Target, an alphaproteobacterial SprT-like domain-containing protein: MTLSNLILILLIWISNNTDYQISKFDYSVNISEKKIIEEKACNGKCPIVAYFDPNVGILITKGDLEDPCHQSILLHEMIHALQFSSNKNTENAFKEMEAYSLQNLYLNQISEKKDLLKNWNLKSCRSKQYNALF

Starting antibody Fv: VH: EVQLVQSGAEVKKPGASVKVSCKASGYTFTNWNMHWVRQAPGQGLEWIGYILPHSGSATYRRKFQGRVTMTADTSTSTVYMELSSLRSEDTAVYYCARGRVFSQAFFYWGQGTLVTVSS VL: DVQVTQSPSSLSASVGDRVTITCRSSQSDPSLLALNFLSWYLHKPGKAPQLLIYEASTRYSGVPDRFSGSGSGTDFTLTISSLQPEDFATYYCQQPEFKSVTFGQGTKVEIK

Predicted complex (target, then binder):
Amino acid sequence: MTLSNLILILLIWISNNTDYQISKFDYSVNISEKKIIEEKACNGKCPIVAYFDPNVGILITKGDLEDPCHQSILLHEMIHALQFSSNKNTENAFKEMEAYSLQNLYLNQISEKKDLLKNWNLKSCRSKQYNALF
Amino acid sequence: EVQLVQSGAEVKKPGASVKVSCKASGYTFTNWNMHWVRQAPGQGLEWIGYILPHSGSATYRRKFQGRVTMTADTSTSTVYMELSSLRSEDTAVYYCARGRVFSQAFFYWGQGTLVTVSS
Amino acid sequence: DVQVTQSPSSLSASVGDRVTITCRSSQSDPSLLALNFLSWYLHKPGKAPQLLIYEASTRYSGVPDRFSGSGSGTDFTLTISSLQPEDFATYYCQQPEFKSVTFGQGTKVEIK
């Protein structure tokens, strides 16, 4: 799966599972080194693997595009991009709660669809992500 | 096993409303949107809209906007579709249907509910 | 609104015939063209629709090998290689859209 195809698949998911207008997603998604992401997002003070900045777009570490955890990390940042482009005037804590709630919904659907031995959830994916932004 | 069980047939007069239920089992109800599709006699399949049980938000085809309301009861794993200001053209079999994560392919269908609108 | 047109609207055929049904979108979002999320259904009076094919060419579980789907972009084809008595039904394609679903108008396959 290519990054472009993953972005499109996630836009379809957002379109079908939220009220966001995906036409307002007009941002680049770029692969970047973890250290550069950490420096740009939190001045190196937090372990993170992705972030959204309105002037840069989304930066994300290289990862397995077939891994539901990696997919859900990108989804989380795409929700932030749509929160920004939709001019959501809410506290950052509520924006993070929404992004995590949708990320969790995605992982629950994938876990249930695959009927697998694995159960993807925020806790297991978070140990991989080192996401400290919430 | 995924099952979608709908309420029984209804006979209504023009101008009335009808509320059809779809009880889901065999999966996590709040994880999946639920669609409604109908077929009038001699007509094709017509998509009505869907509801997101996790938020209660619904999206309707423009033709039905203003006449249809979808709701979800998470305590009973049941979705409802209410169609108001009924006309004879609303006589149809109404189906609930559930898809997959990305494709909007409907893997699971309810048995259908016949709604007859006649004077 | 996207229009989805099946061809033919109806056909008459005999058991054993090869049947081909086409589905064409009047306009597709260019980004959706890469995904080919088209589905095919069989529908008989008094029964719920039955999924045959999803993602253009993937047979749903339990669907016989005589059903195959092909195509990409705006043009898709359902083929029944050897028509069986139970295959006389109406067939629908379903085109993916953002926040909505569109069915083709249907193709009625009748016994000759």
């Amino acid at each position: 799966m290519t990054l472009s195809n993953l972005i499109l698949i996630l836009l379809i998911w957002i379109s079908n599972n939220t009220d966001y207008q995906i036409s307002k997603f007009d941002y680049s998604v770029n692969i970047s080194e973890k250290k550069i992401i950490e420096e740009k997002a939190c001045n190196g003070k937090c372990p993170i693997v992705a972030y959204f900045d309105p002037n840069v777009g989304i930066l994300i570490t290289k990862g397995d595009l077939e891994d539901p955890c990696h997919q859900s990390i990108l989804l989380h940042e795409m929700i932030h991009a749509l929160q920004f482009s939709s001019n959501k005037n809410t506290e950052n804590a509520f924006k993070e709660m929404e992004a995590y709630s949708l990320q969790n919904l995605y992982l629950n659907q994938i876990s249930e669809k695959k009927d697998l031995l694995k159960n993807w959830n925020l806790k297991s994916c978070r140990s991989k992500q080192y996401n400290a932004l919430f | 096993e995924v099952q979608l069980v709908q309420s029984g047939a209804e006979v209504k007069k023009p101008g009335a409303s009808v509320k059809v239920s779809c009880k889901a089992s065999g999966y996590t109800f709040t994880n999946w949107n639920m669609h409604w599709v109908r077929q009038a006699p001699g007509q094709g399949l017509e998509w009505i809209g869907y509801i997101l049980p996790h938020s209660g938000s619904a999206t309707y085809r423009r033709k039905f906007q203003g006449r249809v309301t979808m709701t979800a009861d998470t305590s009973t794993s049941t979705v409802y579709m209410e169609l108001s200001s009924l006309r004879s053209e609303d006589t149809a079999v109404y189906y609930c249907a559930r898809g997959r994560v990305f494709s909007q392919a409907f893997f699971y269908w309810g048995q259908g509910t016949l709604v007859t609108v006649s004077s | 609104d996207v229009q989805v047109t099946q061809s033919p609207s109806s056909l008459s055929a005999s058991v054993g015939d090869r049947v081909t049904i086409t589905c064409r979108s009047s306009q597709s979002d260019p980004s959706l063209l890469a995904l080919n999320f088209l589905s095919w259904y069989l529908h008989k009076p008094g029964k719920a629709p039955q999924l045959l094919i999803y993602e253009a060419s993937t047979r749903y579980s339990g669907v016989p090998d005589r059903f195959s789907g092909s195509g990409s972009g705006t043009d898709f084809t359902l083929t029944i290689s050897s028509l069986q008595p139970e295959d006389f039904a109406t067939y629908y394609c379903q085109q993916p859209e953002f926040k909505s679903v569109t069915f083709g108008q249907g193709t009625k396959v009748e016994i000759k």

The site is mostly helical. One stretch of the target runs from greasy Leu8, Ile9 and Ile12 into polar Ser15, Asn16 and Asn17 and a short loop, while another spans Leu105 to Lys113. Binder residues carry HC or LC for the heavy or light chain, numbered sequentially along each, and unprefixed residues are the target's. All structures and binding outcomes here are computed, and none has been measured.

## Candidate 1: LC K99L

LC K99L is likely a major setback. In CDR-L3, the lysine rests against Ser15 and hydrogen-bonds to the backbones of Ser15 and Thr18. With leucine, the binder cannot be placed reliably on the target. Losing a polar side chain beside exposed backbone is a plausible cause.

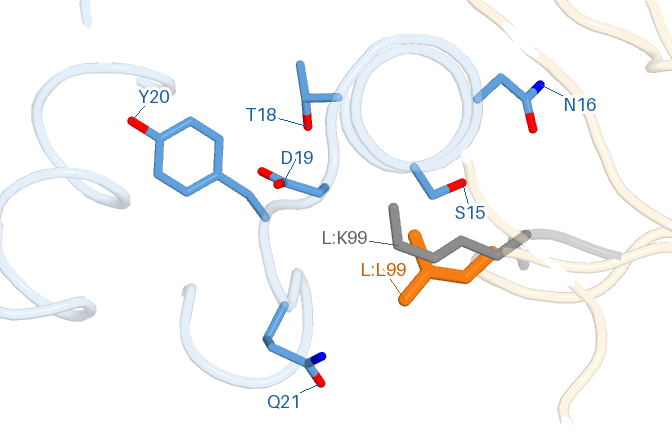
LC K99L near Ser15, Thr18 and Asp19, with the old side chain gray, the new one orange and target residues blue. Throughout, dashed lines are the polar contacts of just the one model drawn; the description keeps to bonds found in a majority of the models.

## Candidate 2: HC H54Y/F102Y

When HC H54Y/F102Y enters the template, meaning the best design so far, predicted binding holds steady. HC Tyr54 keeps the histidine's contact with Leu105 but drops its hydrogen bond to the Asn17 backbone. In CDR-H3, HC Tyr102 still meets Ile9, Trp13 and Tyr106, trading Ile110 for a hydrogen bond to Tyr106. The exchanges may balance, and neither replacement is kept.

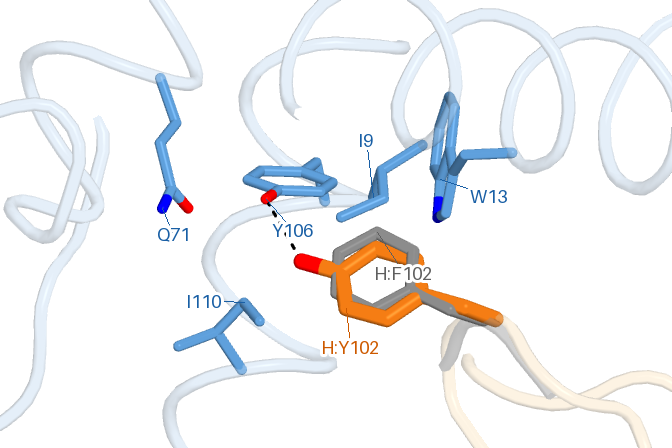
HC F102Y among Ile9, Trp13, Tyr106 and Ile110.

## Candidate 3: HC F102I/LC F98H

Applied to the template, HC F102I/LC F98H is predicted to disfavor binding. HC Ile102 picks up Ile12 but no longer reaches Tyr106 or Ile110. LC His98 retains Ile22 while losing Ile12 and Ser15. Both phenylalanines span more of the target than their replacements, so either loss could matter.

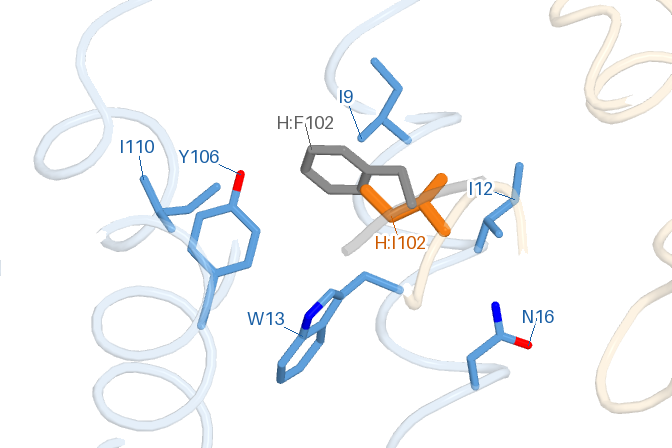
HC F102I with Ile9, Ile12, Trp13, Tyr106 and Ile110.

## Candidate 4: HC L52I

Given HC L52I, the binder is expected to bind the target better. Both isomers lie against Asn17 from CDR-H2, but the neighbors' contacts change. HC Asn33 gains a hydrogen bond to Asn17, and HC Tyr50 settles against Asn16 and bonds to its backbone, while HC His54 loses its bond to the Asn17 backbone. Moving the side chain's branch may help this polar patch fit. This candidate becomes the template.

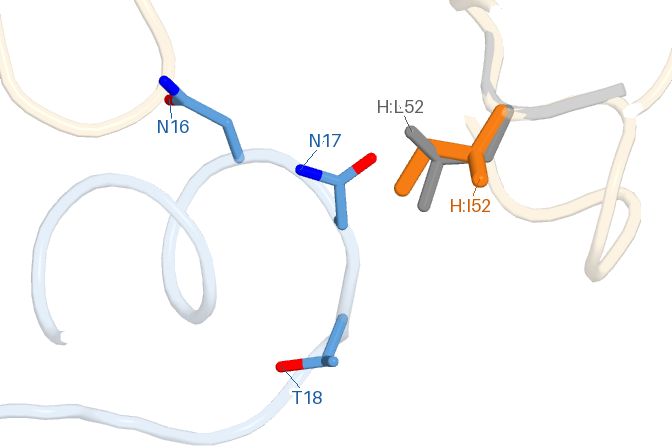
HC L52I beside Asn16, Asn17 and Thr18.

## Candidate 5: LC F98L/V101W

When you put LC F98L/V101W into the binder, predicted affinity rises. LC Leu98 keeps only Ile22, but LC Trp101 reaches Asn16, where valine made no lasting contact. LC Phe37 gains contact with Ile12, and HC Arg100 and HC Val101 leave Lys113. The large new ring and less repulsion between positive charges could both contribute. Both replacements carry forward.

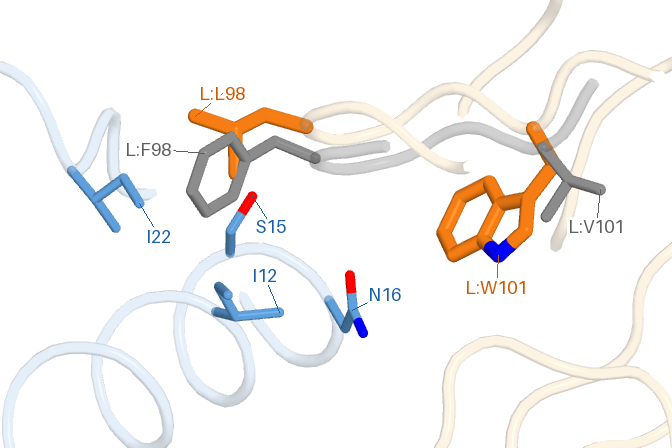
LC F98L/V101W with Ile12, Ser15, Asn16 and Ile22.

## Candidate 6: HC Y50F/Q104S

HC Y50F/Q104S is likely a large step backward. Both original residues hydrogen-bond to Asn16, the tyrosine to its backbone. Phenylalanine lacks the hydroxyl, serine is probably too short, and both bonds disappear. So do those from HC Asn33 to Asn17 and LC Lys99 to the Ser15 backbone, suggesting an interdependent network.

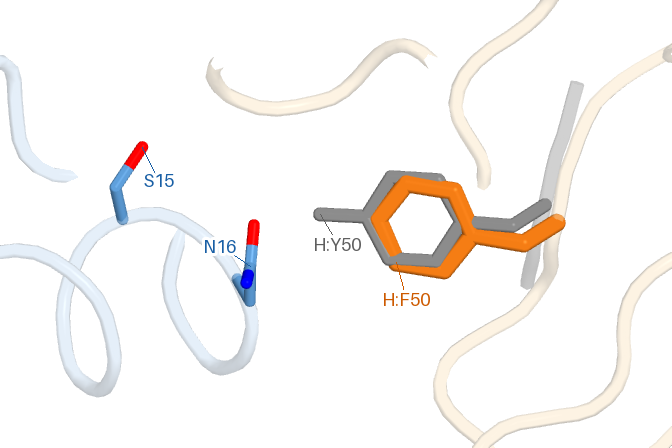
HC Y50F next to Ser15 and Asn16.

## Candidate 7: HC Y50L/LC L35V

When HC Y50L/LC L35V is introduced into the template, modelled binding declines. HC Leu50 gives up both the packing and the hydrogen bond at Asn16. The shorter LC Val35 still touches Leu8, although LC Ser31 no longer does. Releasing Asn16 is again a reasonable suspect, but neither replacement is tested alone.

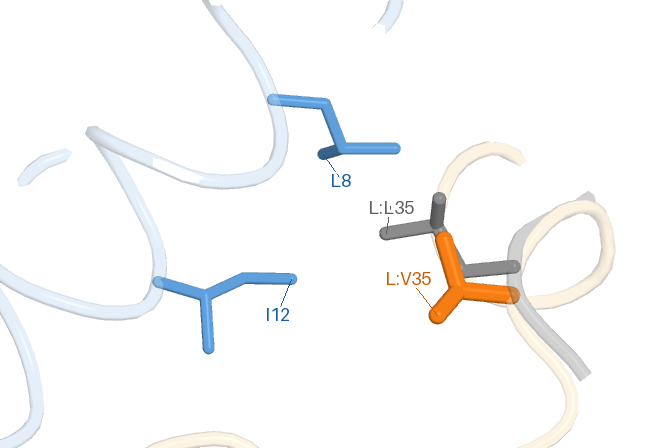
LC L35V near Leu8 and Ile12.

## Candidate 8: HC T28V

On the template, HC T28V is computed to be binding-neutral. Valine resembles threonine without its hydroxyl, and this CDR-H1 position stops hydrogen-bonding to Glu112. HC Asn31 switches from Glu112 to Asn108, and HC His54 meets Ser101, which may compensate. The template keeps threonine.

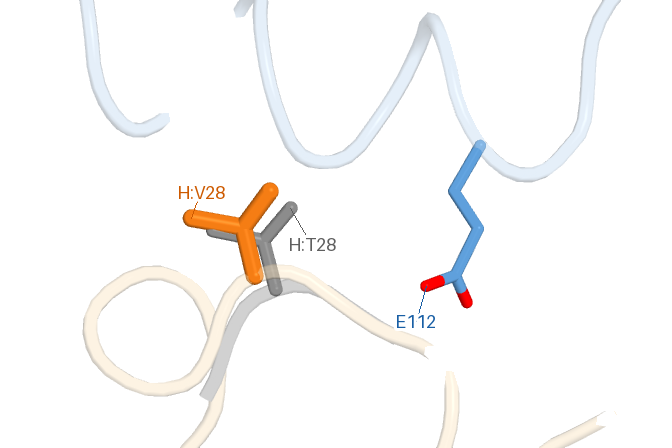
HC T28V beside Glu112.

## Candidate 9: HC Y27D/F102M

If the binder is given HC Y27D/F102M, it is predicted to bind far worse. HC Met102 holds Ile9 and Tyr106 but loses Ile110. HC Asp27, like the tyrosine before it, only grazes Glu112. These modest contact changes don't explain so large a drop, though placing an acid near Glu112 and swapping a rigid ring for a flexible chain could each cost something.

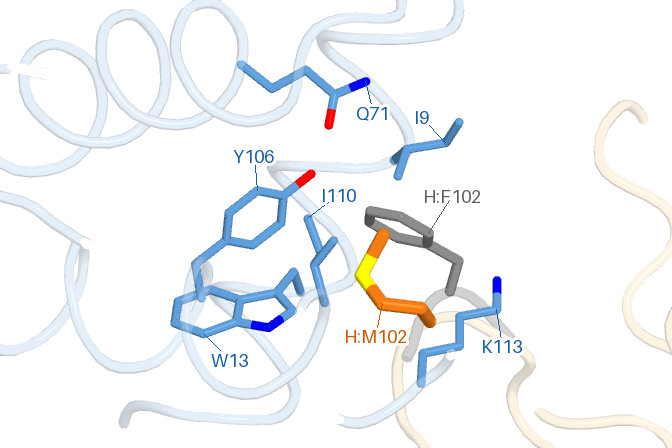
HC F102M among Ile9, Trp13, Tyr106 and Ile110.

## Candidate 10: HC N31S/LC E97G

Put HC N31S/LC E97G into the binder and expected affinity falls. HC Ser31 keeps the backbone hydrogen bond to Gln109 but loses the bond to Glu112. HC Thr28 also loses its backbone bond to Glu112, though HC Arg98 gains a salt bridge there. Neither residue at LC position 97 steadily contacts the target, but glycine might loosen CDR-L3.

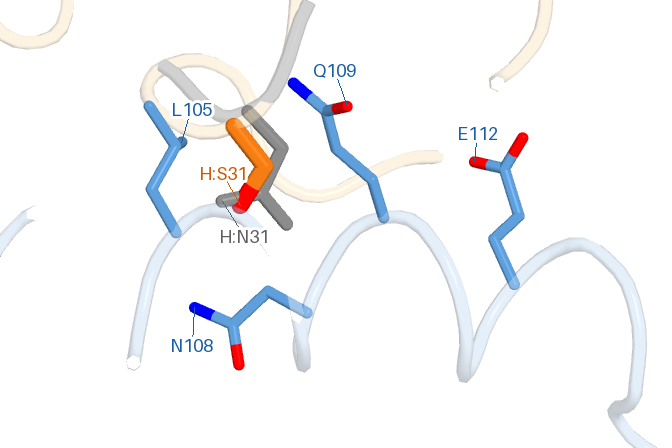
HC N31S with Asn108, Gln109 and Glu112.

## Candidate 11: HC R100Q/LC T58N

HC R100Q/LC T58N is likely a wash. Neutral HC Gln100 leans on Lys113, which the template's arginine does not, while LC position 58 has no stable contact either way. Touching a flexible lysine apparently adds little, and the template stands.

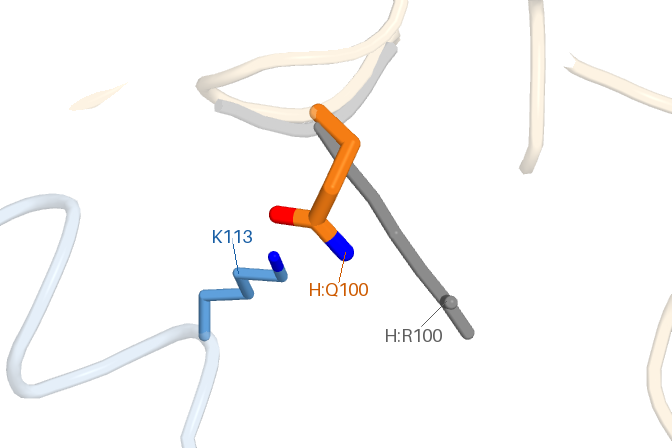
HC R100Q beside Lys113.

## Candidate 12: LC L32Q/F37L

With LC L32Q/F37L in the template, predicted binding stays about level. These CDR-L1 positions trade roles: LC Gln32 lies against Ile12, which leucine only brushed, while LC Leu37 loses most of the phenylalanine's contact with it. Ile12 stays covered, perhaps explaining the tie. The pair is not kept.

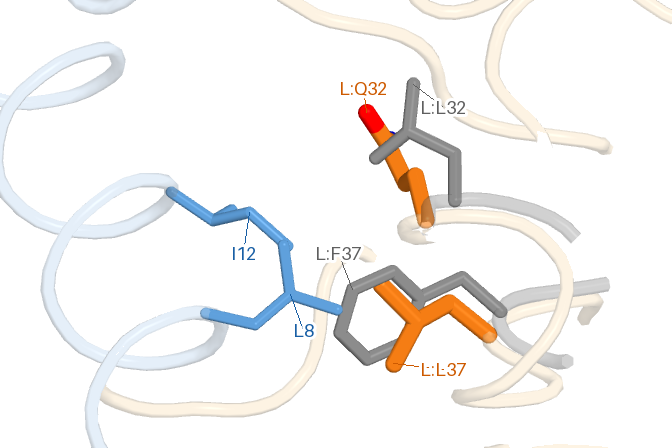
LC L32Q/F37L near Leu8 and Ile12.

## Candidate 13: LC P96Y/L98F

Applied to the template, LC P96Y/L98F is expected to favor binding. Where proline had no persistent contact, LC Tyr96 covers Ile12 and Asn16 and hydrogen-bonds to the latter. A ring with a hydroxyl seems well suited to this border between greasy and polar surface. The restored LC Phe98 adds Ile12 and Ser15 to its Ile22 contact, so the credit may be shared. Both join the template.

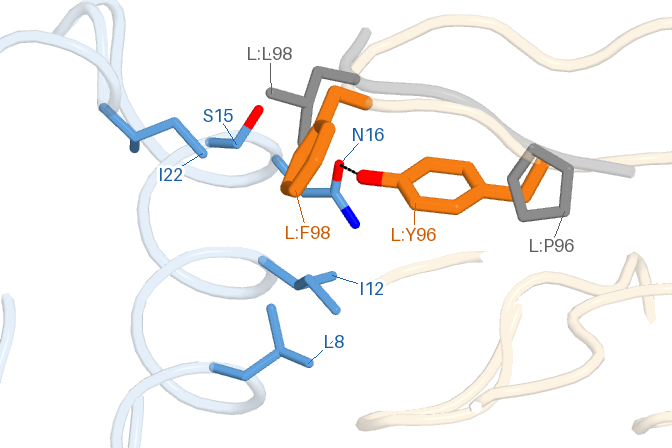
LC P96Y/L98F with Ile12, Ser15, Asn16 and Ile22.

## Candidate 14: HC F102T/LC F98K

Given HC F102T/LC F98K, the binder is predicted to bind less well. Small HC Thr102 keeps Ile9 but loses Tyr106 and Ile110, which HC Val101 picks up. Charged LC Lys98 loses the phenylalanine's contacts, and LC Lys99 loses a salt bridge to Asp19. Polar replacements appear to suit these largely hydrophobic patches poorly.

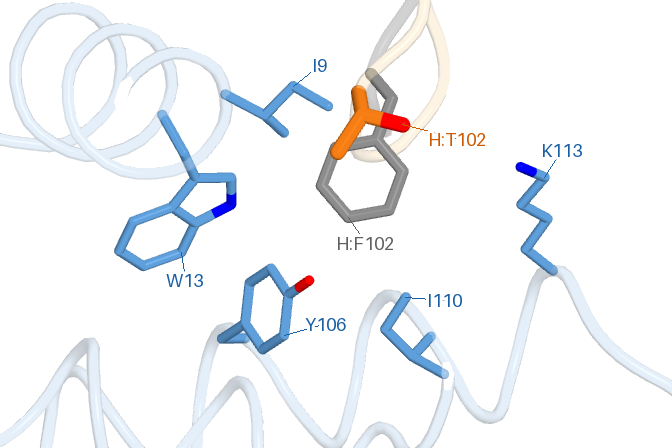
HC F102T with Ile9, Tyr106 and Ile110.

## What the predictions favor

The best design is candidate 13, which differs from the start by HC L52I and LC P96Y/V101W and is predicted to bind far better.

Its sequence: VH: EVQLVQSGAEVKKPGASVKVSCKASGYTFTNWNMHWVRQAPGQGLEWIGYIIPHSGSATYRRKFQGRVTMTADTSTSTVYMELSSLRSEDTAVYYCARGRVFSQAFFYWGQGTLVTVSS VL: DVQVTQSPSSLSASVGDRVTITCRSSQSDPSLLALNFLSWYLHKPGKAPQLLIYEASTRYSGVPDRFSGSGSGTDFTLTISSLQPEDFATYYCQQYEFKSWTFGQGTKVEIK

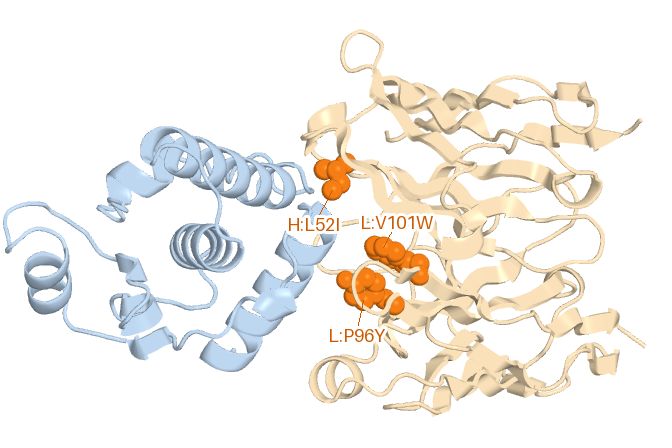
The final complex, with the target pale blue, the binder pale orange and side chains that differ from the start as orange spheres.

The predictions favor aromatic rings on the target's hydrophobic patches: HC Phe102 across Ile9, Tyr106 and Ile110, and LC Phe98 across Ile12 and Ile22. Tyrosine appears tolerated at HC position 102. They also favor surrounding Asn16 with hydrogen bonds from HC Tyr50, HC Gln104 and LC Tyr96 and bulk from LC Trp101, with HC Ile52 against Asn17 and LC Lys99 bonding to Ser15, Thr18 and Asp19. Polar CDR-H1 residues hold Gln109 and Glu112, though HC Thr28 looks replaceable.

The clearest thing to avoid is leucine in place of LC Lys99. On the less direct evidence of paired replacements, the predictions also disfavor nonaromatic residues at HC position 102, polar ones at LC position 98, and stripping hydrogen bonds from Asn16.